# Side-chain changes in a minibinder against UPF0251 protein C0604_06870

The target, UPF0251 protein C0604_06870 from Clostridia: MPRPVKWRRIAQMPDHRYFTPEGVEGKSLDENILKIEELESIRLKDLEGLDQESCATAMRVSRQTFQRIYNAAKIKVADSLINGKAIRIQGGNYTRNICLLVCENCGYEWENKVENLKEMESVRCPECGDERVDCDRRFEQDYRENPPERPGMGRGRGPGMGRGRNRRNR

The starting binder, an 86-residue miniprotein: QPHFLLTEISLSEFLEMSYEYYLDDLEEVVANQFKAAGGMSDEEENVHLQFFDAIEERNYELEELQAKFEFLKAALARAQAEKAAQ

The two are predicted to dock like this:
């Protein structure tokens, strides 16, 4: 079965996942569910100060997909602040580590998350079946510094994407 | 990888593609067609976001999704016709 959306790449997992208005018990509050990638969109745009294109690149999505994720995130936060709802951070379709794979035989390129690759006995090119497959290491440093919630082994190399890509005003 | 023209397909055909292709790729194909036609207005962009969000969340009435789809088709057709007249 095809998947409905691609994995969104995130650099940082939250330490705190439940927020409530002061003076009420959280259990009986209405809630907004803020997906992990929705939180990441706010962090990149509003805390890191990246422009929309740089945010999309960091999350490995198109600019239009980033805009949709970010718009949904803003509405949920605004609704919680205005209408006294809890915010619960959970769910989403994300990974901290995306490996860009290249077949050395035919040049075919595809993506997979590192967690999936570790579960495979061998990685083969989906086009030609050859086992000579290389993994682009651009994201290994982010994995080491920001391990998944259920951590696997990362490669621990190279910087990830960041603000440096949009330094027109430095 | 998906190839289609928004103005030439039905909602039923679009939804069938959403089982074969990532929704993100379908979204990009549509956005690129609007970009080539001169972009979206704020209203068109809002409907575009609502349409794809409804599909991803599986939170829609079919009649309402159809209306958004037809709105986007008509908007793209108008933008293409206006550009062709230049």
């Amino acid at each position: 079965m095809p998947r409905p959306v691609k994995w969104r790449r995130i650099a940082q997992m939250p330490d705190h996942r439940y927020f409530t208005p002061e003076g009420v018990e959280g259990k009986s509050l209405d809630e907004n569910i803020l997906k992990i990638e929705e939180l990441e969109s706010i962090r990149l745009k509003d805390l890191e100060g990246l422009d929309q294109e740089s945010c999309a690149t960091a999350m490995r999505v198109s600019r239009q997909t980033f805009q949709r994720i970010y718009n949904a995130a803003k509405i949920k936060v605004a609704d919680s602040l205005i209408n006294g709802k809890a915010i619960r951070i959970q769910g989403g379709n994300y990974t901290r580590n995306i490996c860009l794979l290249v077949c050395e035989n035919c040049g075919y390129e595809w993506e997979n998350k590192v967690e999936n690759l570790k579960e495979m006995e061998s990685v083969r090119c989906p086009e030609c079946g050859d086992e000579r497959v290389d993994c682009d290491r651009r994201f290994e440093q982010d994995y080491r510094e920001n391990p998944p919630e259920r951590p696997g082994m990362g490669r621990g190399r190279g910087p990830g994407m960041g603000r440096g890509r949009n330094r027109r005003n430095r | 990888q998906p190839h289609f023209l928004l103005t030439e397909i039905s909602l039923s055909e679009f939804l069938e593609m959403s089982y074969e292709y990532y929704l993100d790729d379908l979204e990009e194909v549509v956005a690129n067609q609007f970009k080539a036609a001169g972009g979206m207005s704020d209203e068109e962009e809002n409907v575009h976001l609502q349409f794809f969000d409804a599909i991803e969340e599986r939170n829609y009435e079919l009649e309402e999704l159809q209306a958004k789809f037809e709105f986007l088709k008509a908007a793209l057709a108008r933008a293409q016709a206006e550009k062709a007249a230049q």

The target site was rich in positive charge. Its loops supplied Arg3, Pro4, Val5, Lys6, Arg8, Lys35 and Ser62, and its helices supplied Glu37, Gln64, Thr65, Gln67, Arg68, Asn71 and Ala72. The binder faced it mainly with helices 2 and 3.

All structures and effects described here are a model's predictions, unverified by measurement. Each mutant carried two changes to the binder and was compared with the current lead, initially the starting design. Changes were kept only when the mutant became the lead.

## 1. Glu27Ile and Leu49Val

With Glu27Ile and Leu49Val tried together, binding dropped sharply, per the model. The binder could no longer be placed reliably. Glu27, in helix 2, had hydrogen-bonded to target Thr65 and formed a salt bridge with Arg68, both impossible for isoleucine. Leu49, in helix 3, had rested against target Gln67, Arg68 and Asn71, perhaps beyond valine's reach.

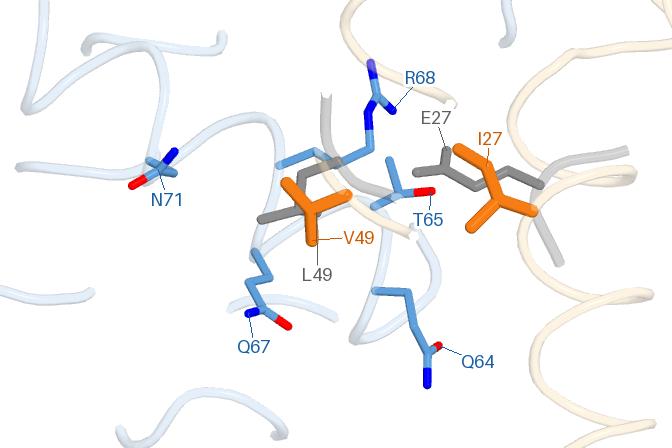
Leu49Val and Glu27Ile near target Gln64, Thr65, Gln67, Arg68 and Asn71, with old side chains gray, new ones orange and target residues blue. Throughout, dashed lines are the polar contacts of just the one model drawn; some don't hold up in repeat predictions, and the text doesn't count them.

## 2. Glu27Arg and Ala31Met

Our model suggested that Glu27Arg with Ala31Met severely hindered recognition of the target. No dependable complex emerged. Arginine would bring a positive charge toward target Arg68, and methionine might crowd the spot where Ala31 met target Gln64.

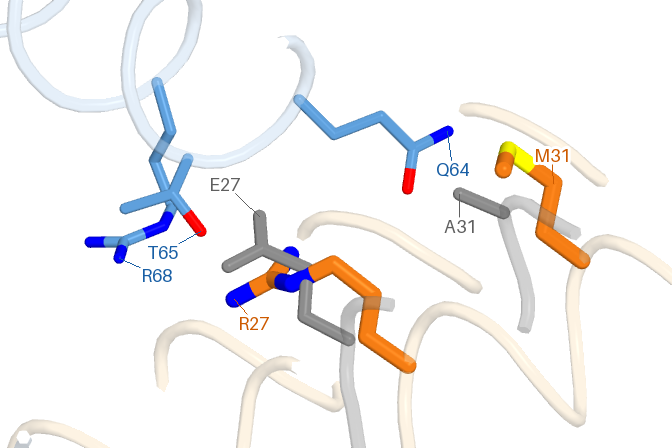
Glu27Arg and Ala31Met near target Gln64, Thr65 and Arg68.

## 3. Leu49Val and Glu56Lys

Leu49Val with Glu56Lys gave much weaker computed binding. The binder's position was again uncertain. Glu56, in helix 3, had paired with target Arg8, Lys35 and Arg68. Lysine would repel these, plausibly outweighing any attraction to target Glu37, though the shorter Val49 may also have contributed.

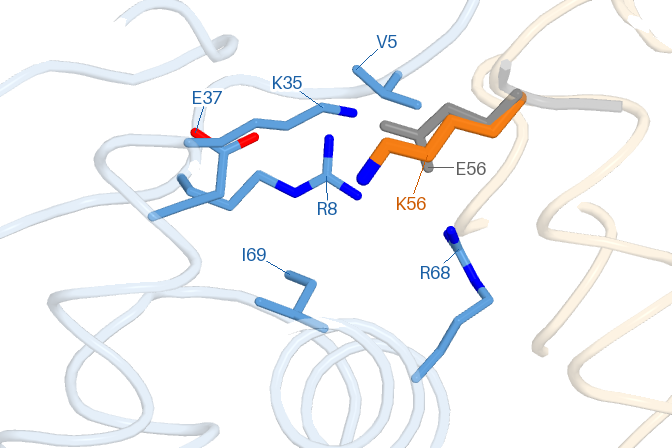
Glu56Lys laid onto the earlier design's pose, near target Val5, Arg8, Lys35, Glu37 and Arg68.

## 4. Leu49Thr and Glu57Val

With Leu49Thr and Glu57Val, the binder was predicted to bind less avidly. Thr49 still touched target Arg68 but missed Gln67 and Asn71, while Val57 gave up the salt bridge to target Lys35. Either loss could account for the decline.

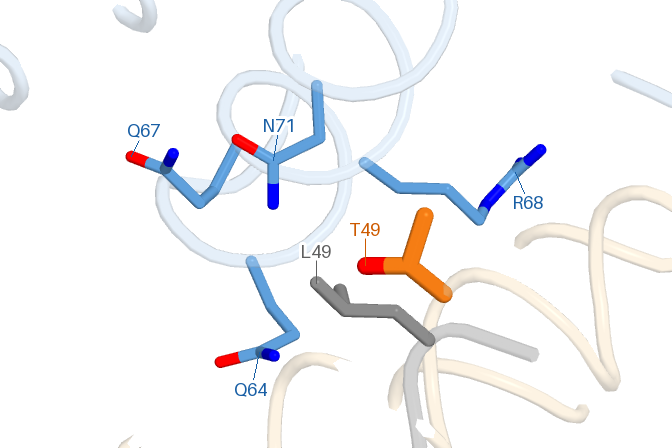
Leu49Thr near target Gln64, Gln67, Arg68 and Asn71.

## 5. Tyr22Trp and Glu27His

When Tyr22Trp and Glu27His were tried, modelled binding fell steeply. No trustworthy arrangement was found. Tyr22, in the loop before helix 2, had lain against target Arg3, Val5 and Lys6 and hydrogen-bonded to Arg3. Tryptophan lacks its hydroxyl, and histidine lacks the negative charge that Glu27 offered target Arg68.

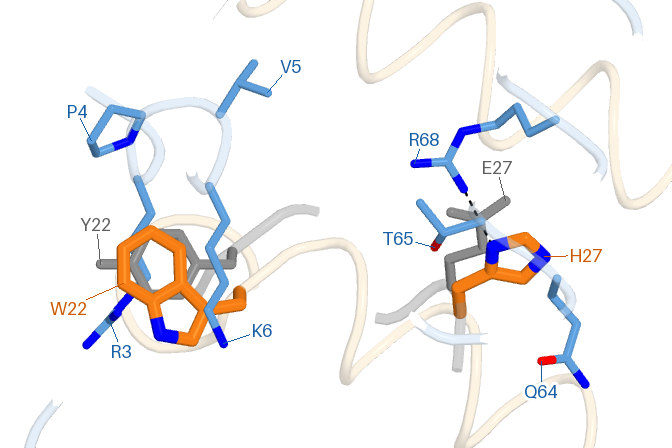
Tyr22Trp and Glu27His near target Arg3, Val5, Lys6, Thr65 and Arg68.

## 6. Tyr19Glu and Leu49Phe

The model suggested that Tyr19Glu with Leu49Phe enhanced recognition, and this mutant became the current lead. In helix 1, position 19 traded contact with target Pro2 for a salt bridge to Arg3. Phe49 met the same three target residues as leucine, perhaps covering them more fully. Binder Ser18 replaced Tyr22 in hydrogen-bonding to target Arg3, and binder His48 engaged target Gln64. Neither change could be credited alone.

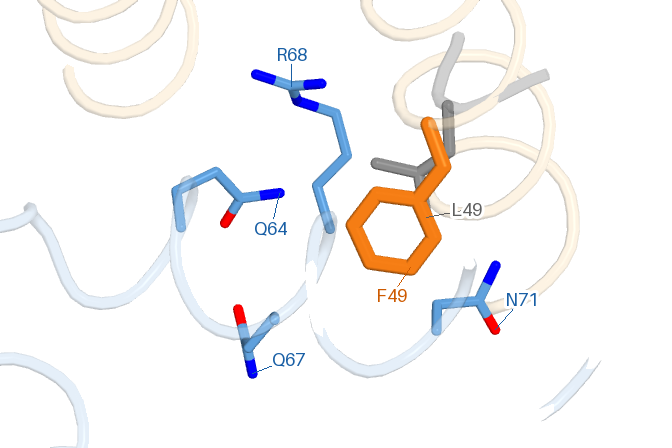
Leu49Phe near target Gln64, Gln67, Arg68 and Asn71.

## 7. Leu23Tyr and Asp25Thr

Computed binding for Leu23Tyr with Asp25Thr was far weaker. The model could not settle on a complex. In helix 2, Leu23 had made a backbone hydrogen bond with target Pro4, which a bulkier side chain might disturb indirectly. Threonine could not replace the salt bridge from Asp25 to target Lys6.

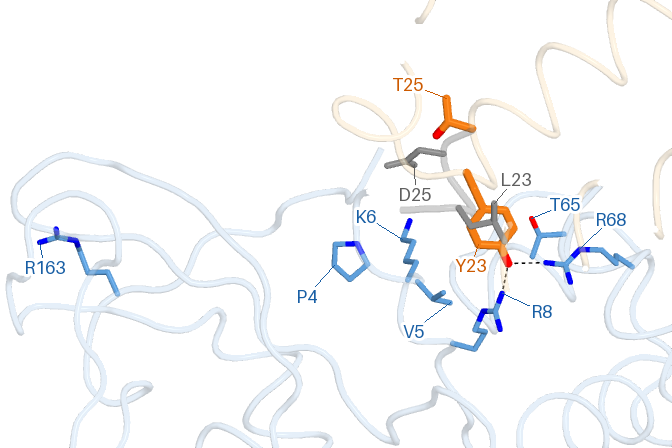
Leu23Tyr and Asp25Thr near target Pro4, Val5, Lys6 and Arg8.

## 8. Tyr22Glu and Arg58Glu

With Tyr22Glu and Arg58Glu, the binder was expected to bind about as before, so the lead stood. Glu22 kept its packing on target Pro4, Val5 and Lys6 and added a salt bridge to Lys6. Loop residue 58 no longer set a like charge beside target Arg3, instead hydrogen-bonding to its backbone. However, it left target Met1, and binder Glu19 and Ile55 lost polar links to Arg3, possibly cancelling the gains.

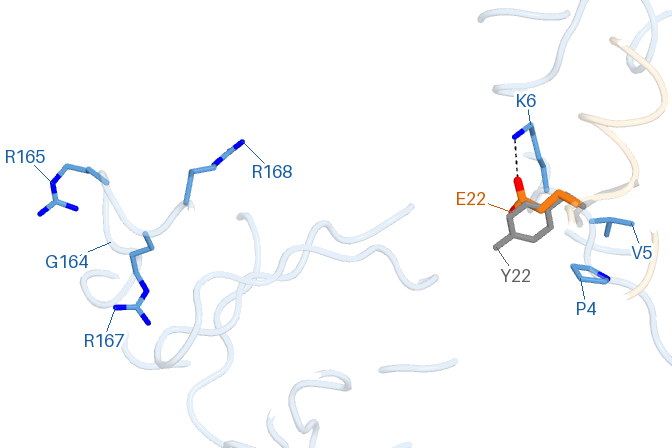
Tyr22Glu near target Pro4, Val5 and Lys6.

## 9. His48Leu and Arg58Glu

With His48Leu and Arg58Glu tried together, binding rose, per the model, making this the current lead. Glu58 turned repulsion from target Arg3 into a salt bridge, while binder Glu19 lost its own. Leu48, in helix 3, gave up histidine's hydrogen bond and only grazed target Gln64. The charge reversal seemed the likelier benefit, but it was never tested alone and had brought no net gain alongside Tyr22Glu.

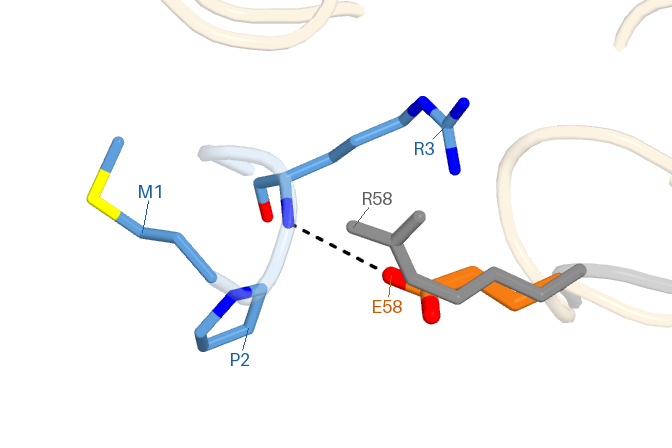
Arg58Glu near target Met1, Pro2 and Arg3.

## 10. Tyr22Val and Phe49Pro

Our model indicated that Tyr22Val with Phe49Pro greatly impaired recognition. Val22 lost target Val5, and Pro49 retained only target Arg68. Proline lacks the backbone hydrogen-bond donor a helix needs, so it may also have distorted helix 3. The hydrogen bonds from binder Leu23 and Glu27 disappeared too.

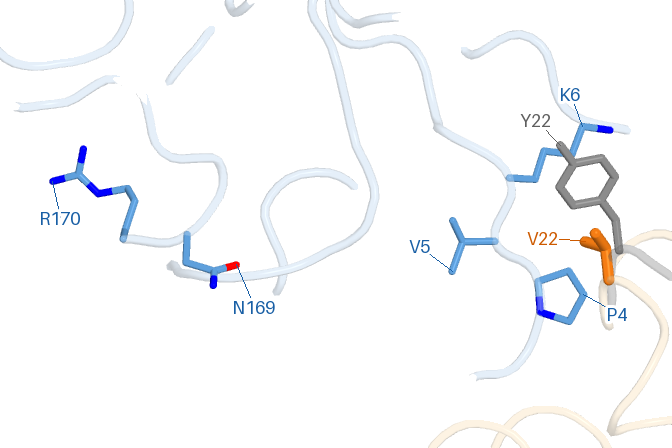
Tyr22Val near target Pro4, Val5 and Lys6.

## 11. Ser18Tyr and Asp53Pro

Ser18Tyr with Asp53Pro yielded much weaker computed binding. Tyr18 leaned on target Arg3 without serine's hydrogen bond. Pro53 removed a salt bridge to target Arg68 and probably strained helix 3. The binder shifted on the target, and a new bridge from binder Asp24 to Arg68 apparently could not compensate.

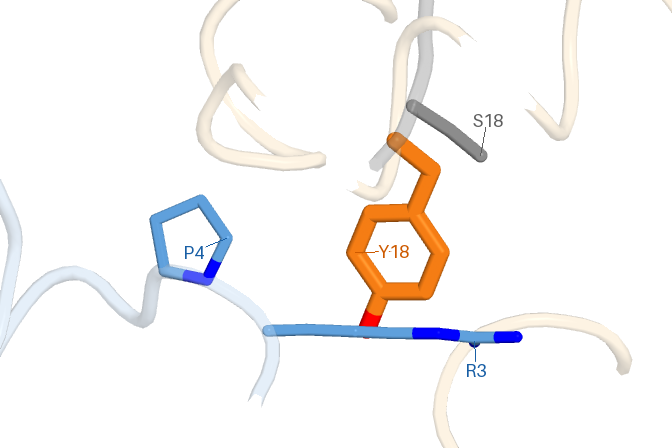
Ser18Tyr near target Arg3 and Pro4.

## 12. Asp24Glu and Ile55Asp

Carrying Asp24Glu and Ile55Asp, the binder was predicted to hold the target less avidly. Yet Glu24, in helix 2, added a salt bridge to target Arg8, a hydrogen bond to the Lys6 backbone and packing on Val5 and Thr65. Asp55, in helix 3, gained a bridge to target Arg3. The contacts did not explain the decline.

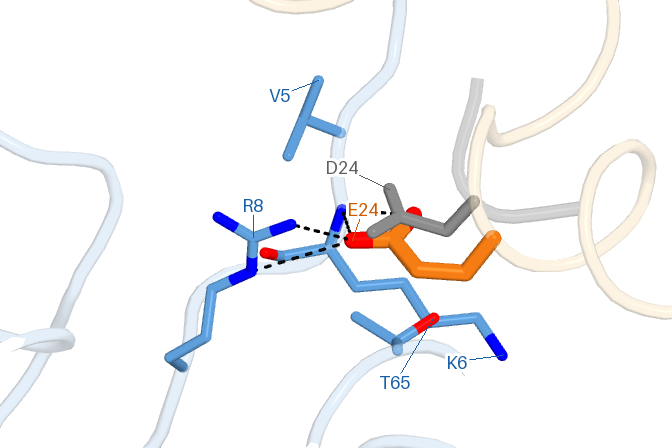
Asp24Glu near target Val5, Lys6, Arg8 and Thr65.

## 13. Leu23Ile and Phe49Lys

Once Leu23Ile and Phe49Lys were tried, predicted binding plunged. The binder had no reliable placement. Lysine replaced a ring with a positive charge next to target Arg68, a likely source of repulsion. Isoleucine, branched close to the backbone, might also have upset the hydrogen bond to target Pro4.

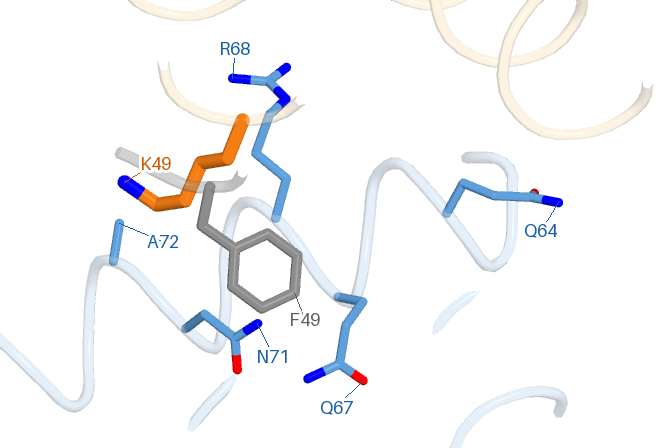
Phe49Lys near target Gln67, Arg68, Asn71 and Ala72.

## 14. Tyr22Trp and Glu28His

The model suggested that Tyr22Trp with Glu28His left recognition essentially unaffected, and neither was kept. Trp22 preserved the packing on target Pro4, Val5 and Lys6. His28, in helix 2, rested on target Ser62, which glutamate had only brushed. Tolerance of tryptophan here pointed to Glu27His as the likelier problem in mutant 5.

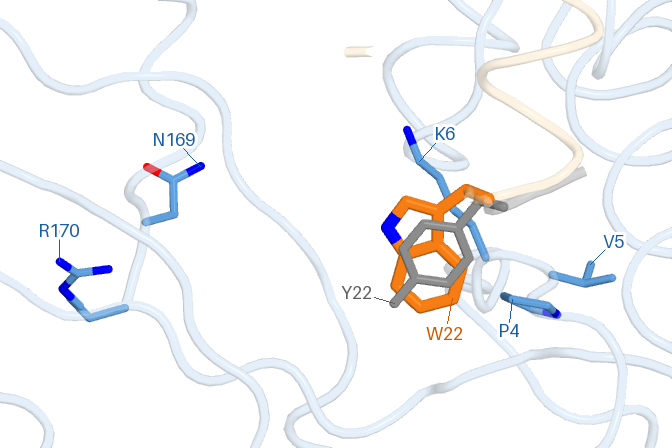
Tyr22Trp near target Pro4, Val5 and Lys6.

## 15. Glu27Tyr and Leu48Ser

Computed binding for Glu27Tyr with Leu48Ser was far weaker. Tyr27 touched only target Gln64, losing Thr65 and Arg68, and Ser48 made no lasting contact. Binder Asp24 picked up a bridge to Arg68, but binder Leu23, Asp53 and Glu56 each lost a contact, suggesting wider loosening.

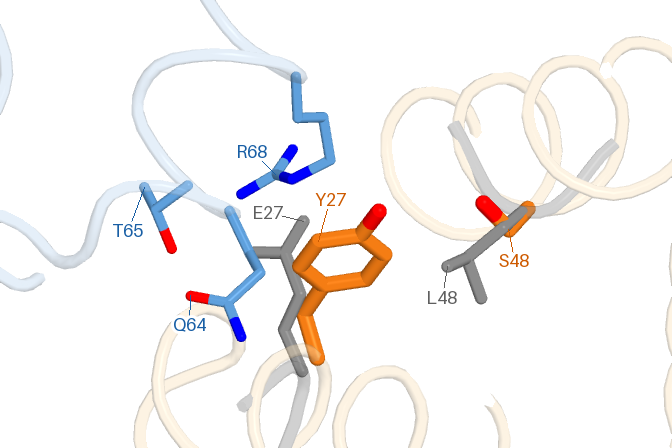
Glu27Tyr and Leu48Ser near target Gln64, Thr65 and Arg68.

## 16. Phe52Leu and Ile55Ala

With Phe52Leu and Ile55Ala, the binder was expected to bind less avidly. Leu52 still met target Arg68, while Ala55 exchanged packing on target Arg3 for a backbone hydrogen bond. Both smaller helix 3 side chains presumably covered less of the arginines' long stems.

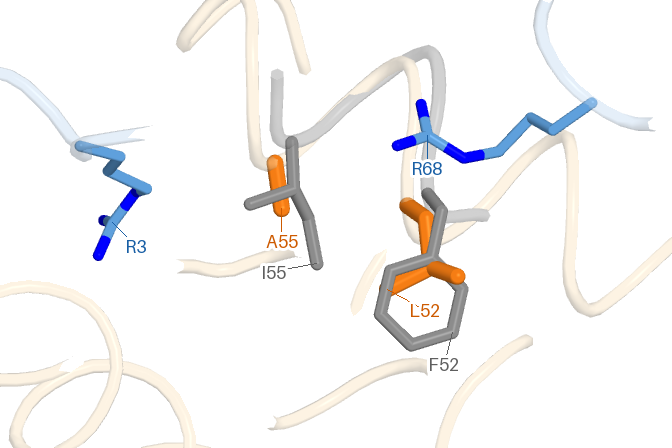
Phe52Leu and Ile55Ala near target Arg3 and Arg68.

## 17. Pro2Gln and Glu27Tyr

When Pro2Gln and Glu27Tyr were tried, binding dropped, per the model. Binder position 2 had no stable target contact either way, making Tyr27 the likelier cause. It packed on target Gln64, Thr65 and Arg68 and hydrogen-bonded to the Gln64 backbone, but lost glutamate's Thr65 hydrogen bond and Arg68 salt bridge.

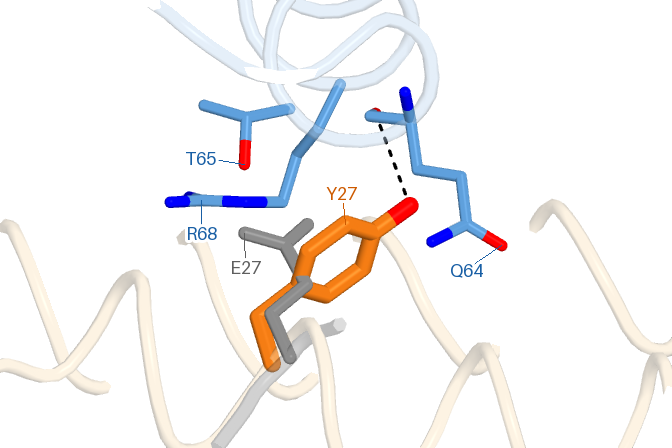
Glu27Tyr near target Gln64, Thr65 and Arg68.

## 18. Glu28Phe and Phe49Pro

Our model suggested that Glu28Phe with Phe49Pro strongly hindered recognition. Phe28 merely skimmed target Ser62 and Gln64. Pro49 again lost target Gln67 and Asn71, so the missing ring and a disturbed helix were the probable explanation.

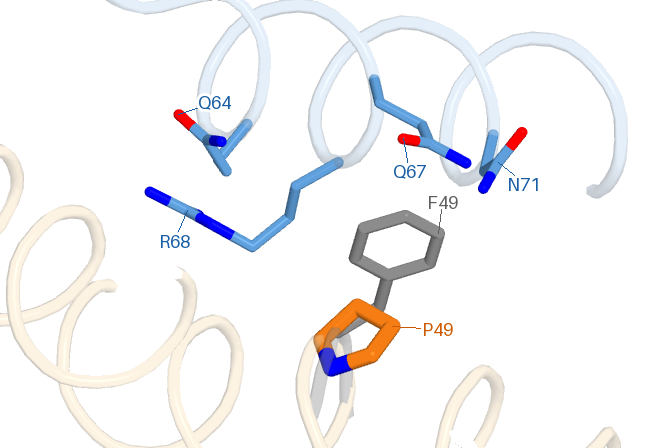
Phe49Pro near target Gln64, Gln67, Arg68 and Asn71.

## The final design and what the target wants

Mutant 9 was the best overall, carrying Tyr19Glu, His48Leu, Leu49Phe and Arg58Glu. Its predicted binding was far better than the starting design's, and its interface was modelled with confidence.

The final sequence: QPHFLLTEISLSEFLEMSEEYYLDDLEEVVANQFKAAGGMSDEEENVLFQFFDAIEEENYELEELQAKFEFLKAALARAQAEKAAQ

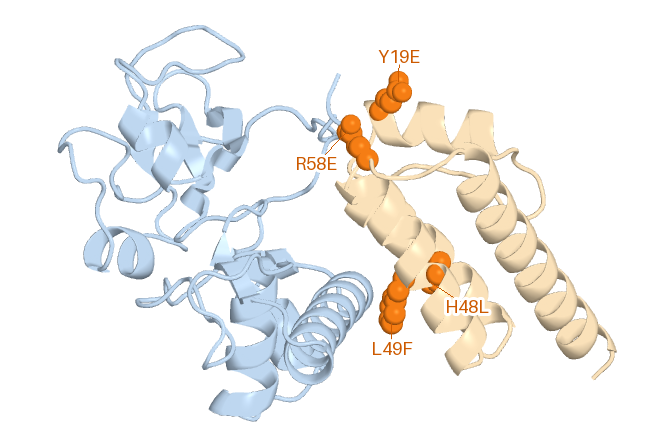
The whole final complex, with the target pale blue, the binder pale orange and side chains that differ from the start as orange spheres.

The predictions favored acidic and bulky nonpolar side chains around target Arg68, although paired changes left individual contributions uncertain. Binder Glu27 had the strongest support, since every mutant replacing it fared worse. Asp53 and Glu56 supplied further negative charge, while Phe49 and Phe52 provided packing.

Along the target's basic loops, the favored design paired binder Asp25 with Lys6, Glu56 with Arg8, Glu57 with Lys35 and Glu58 with Arg3. Binder Ser18 and Ile55 also held target Arg3, and Leu23 made the backbone link to Pro4. Position 22 accepted tyrosine, tryptophan or glutamate, each spanning target Pro4 to Lys6.

The predictions argued against positive charges facing Arg68, prolines in helix 3, and smaller side chains at positions 49, 52 and 55. Extra salt bridges did not by themselves ensure better predicted binding.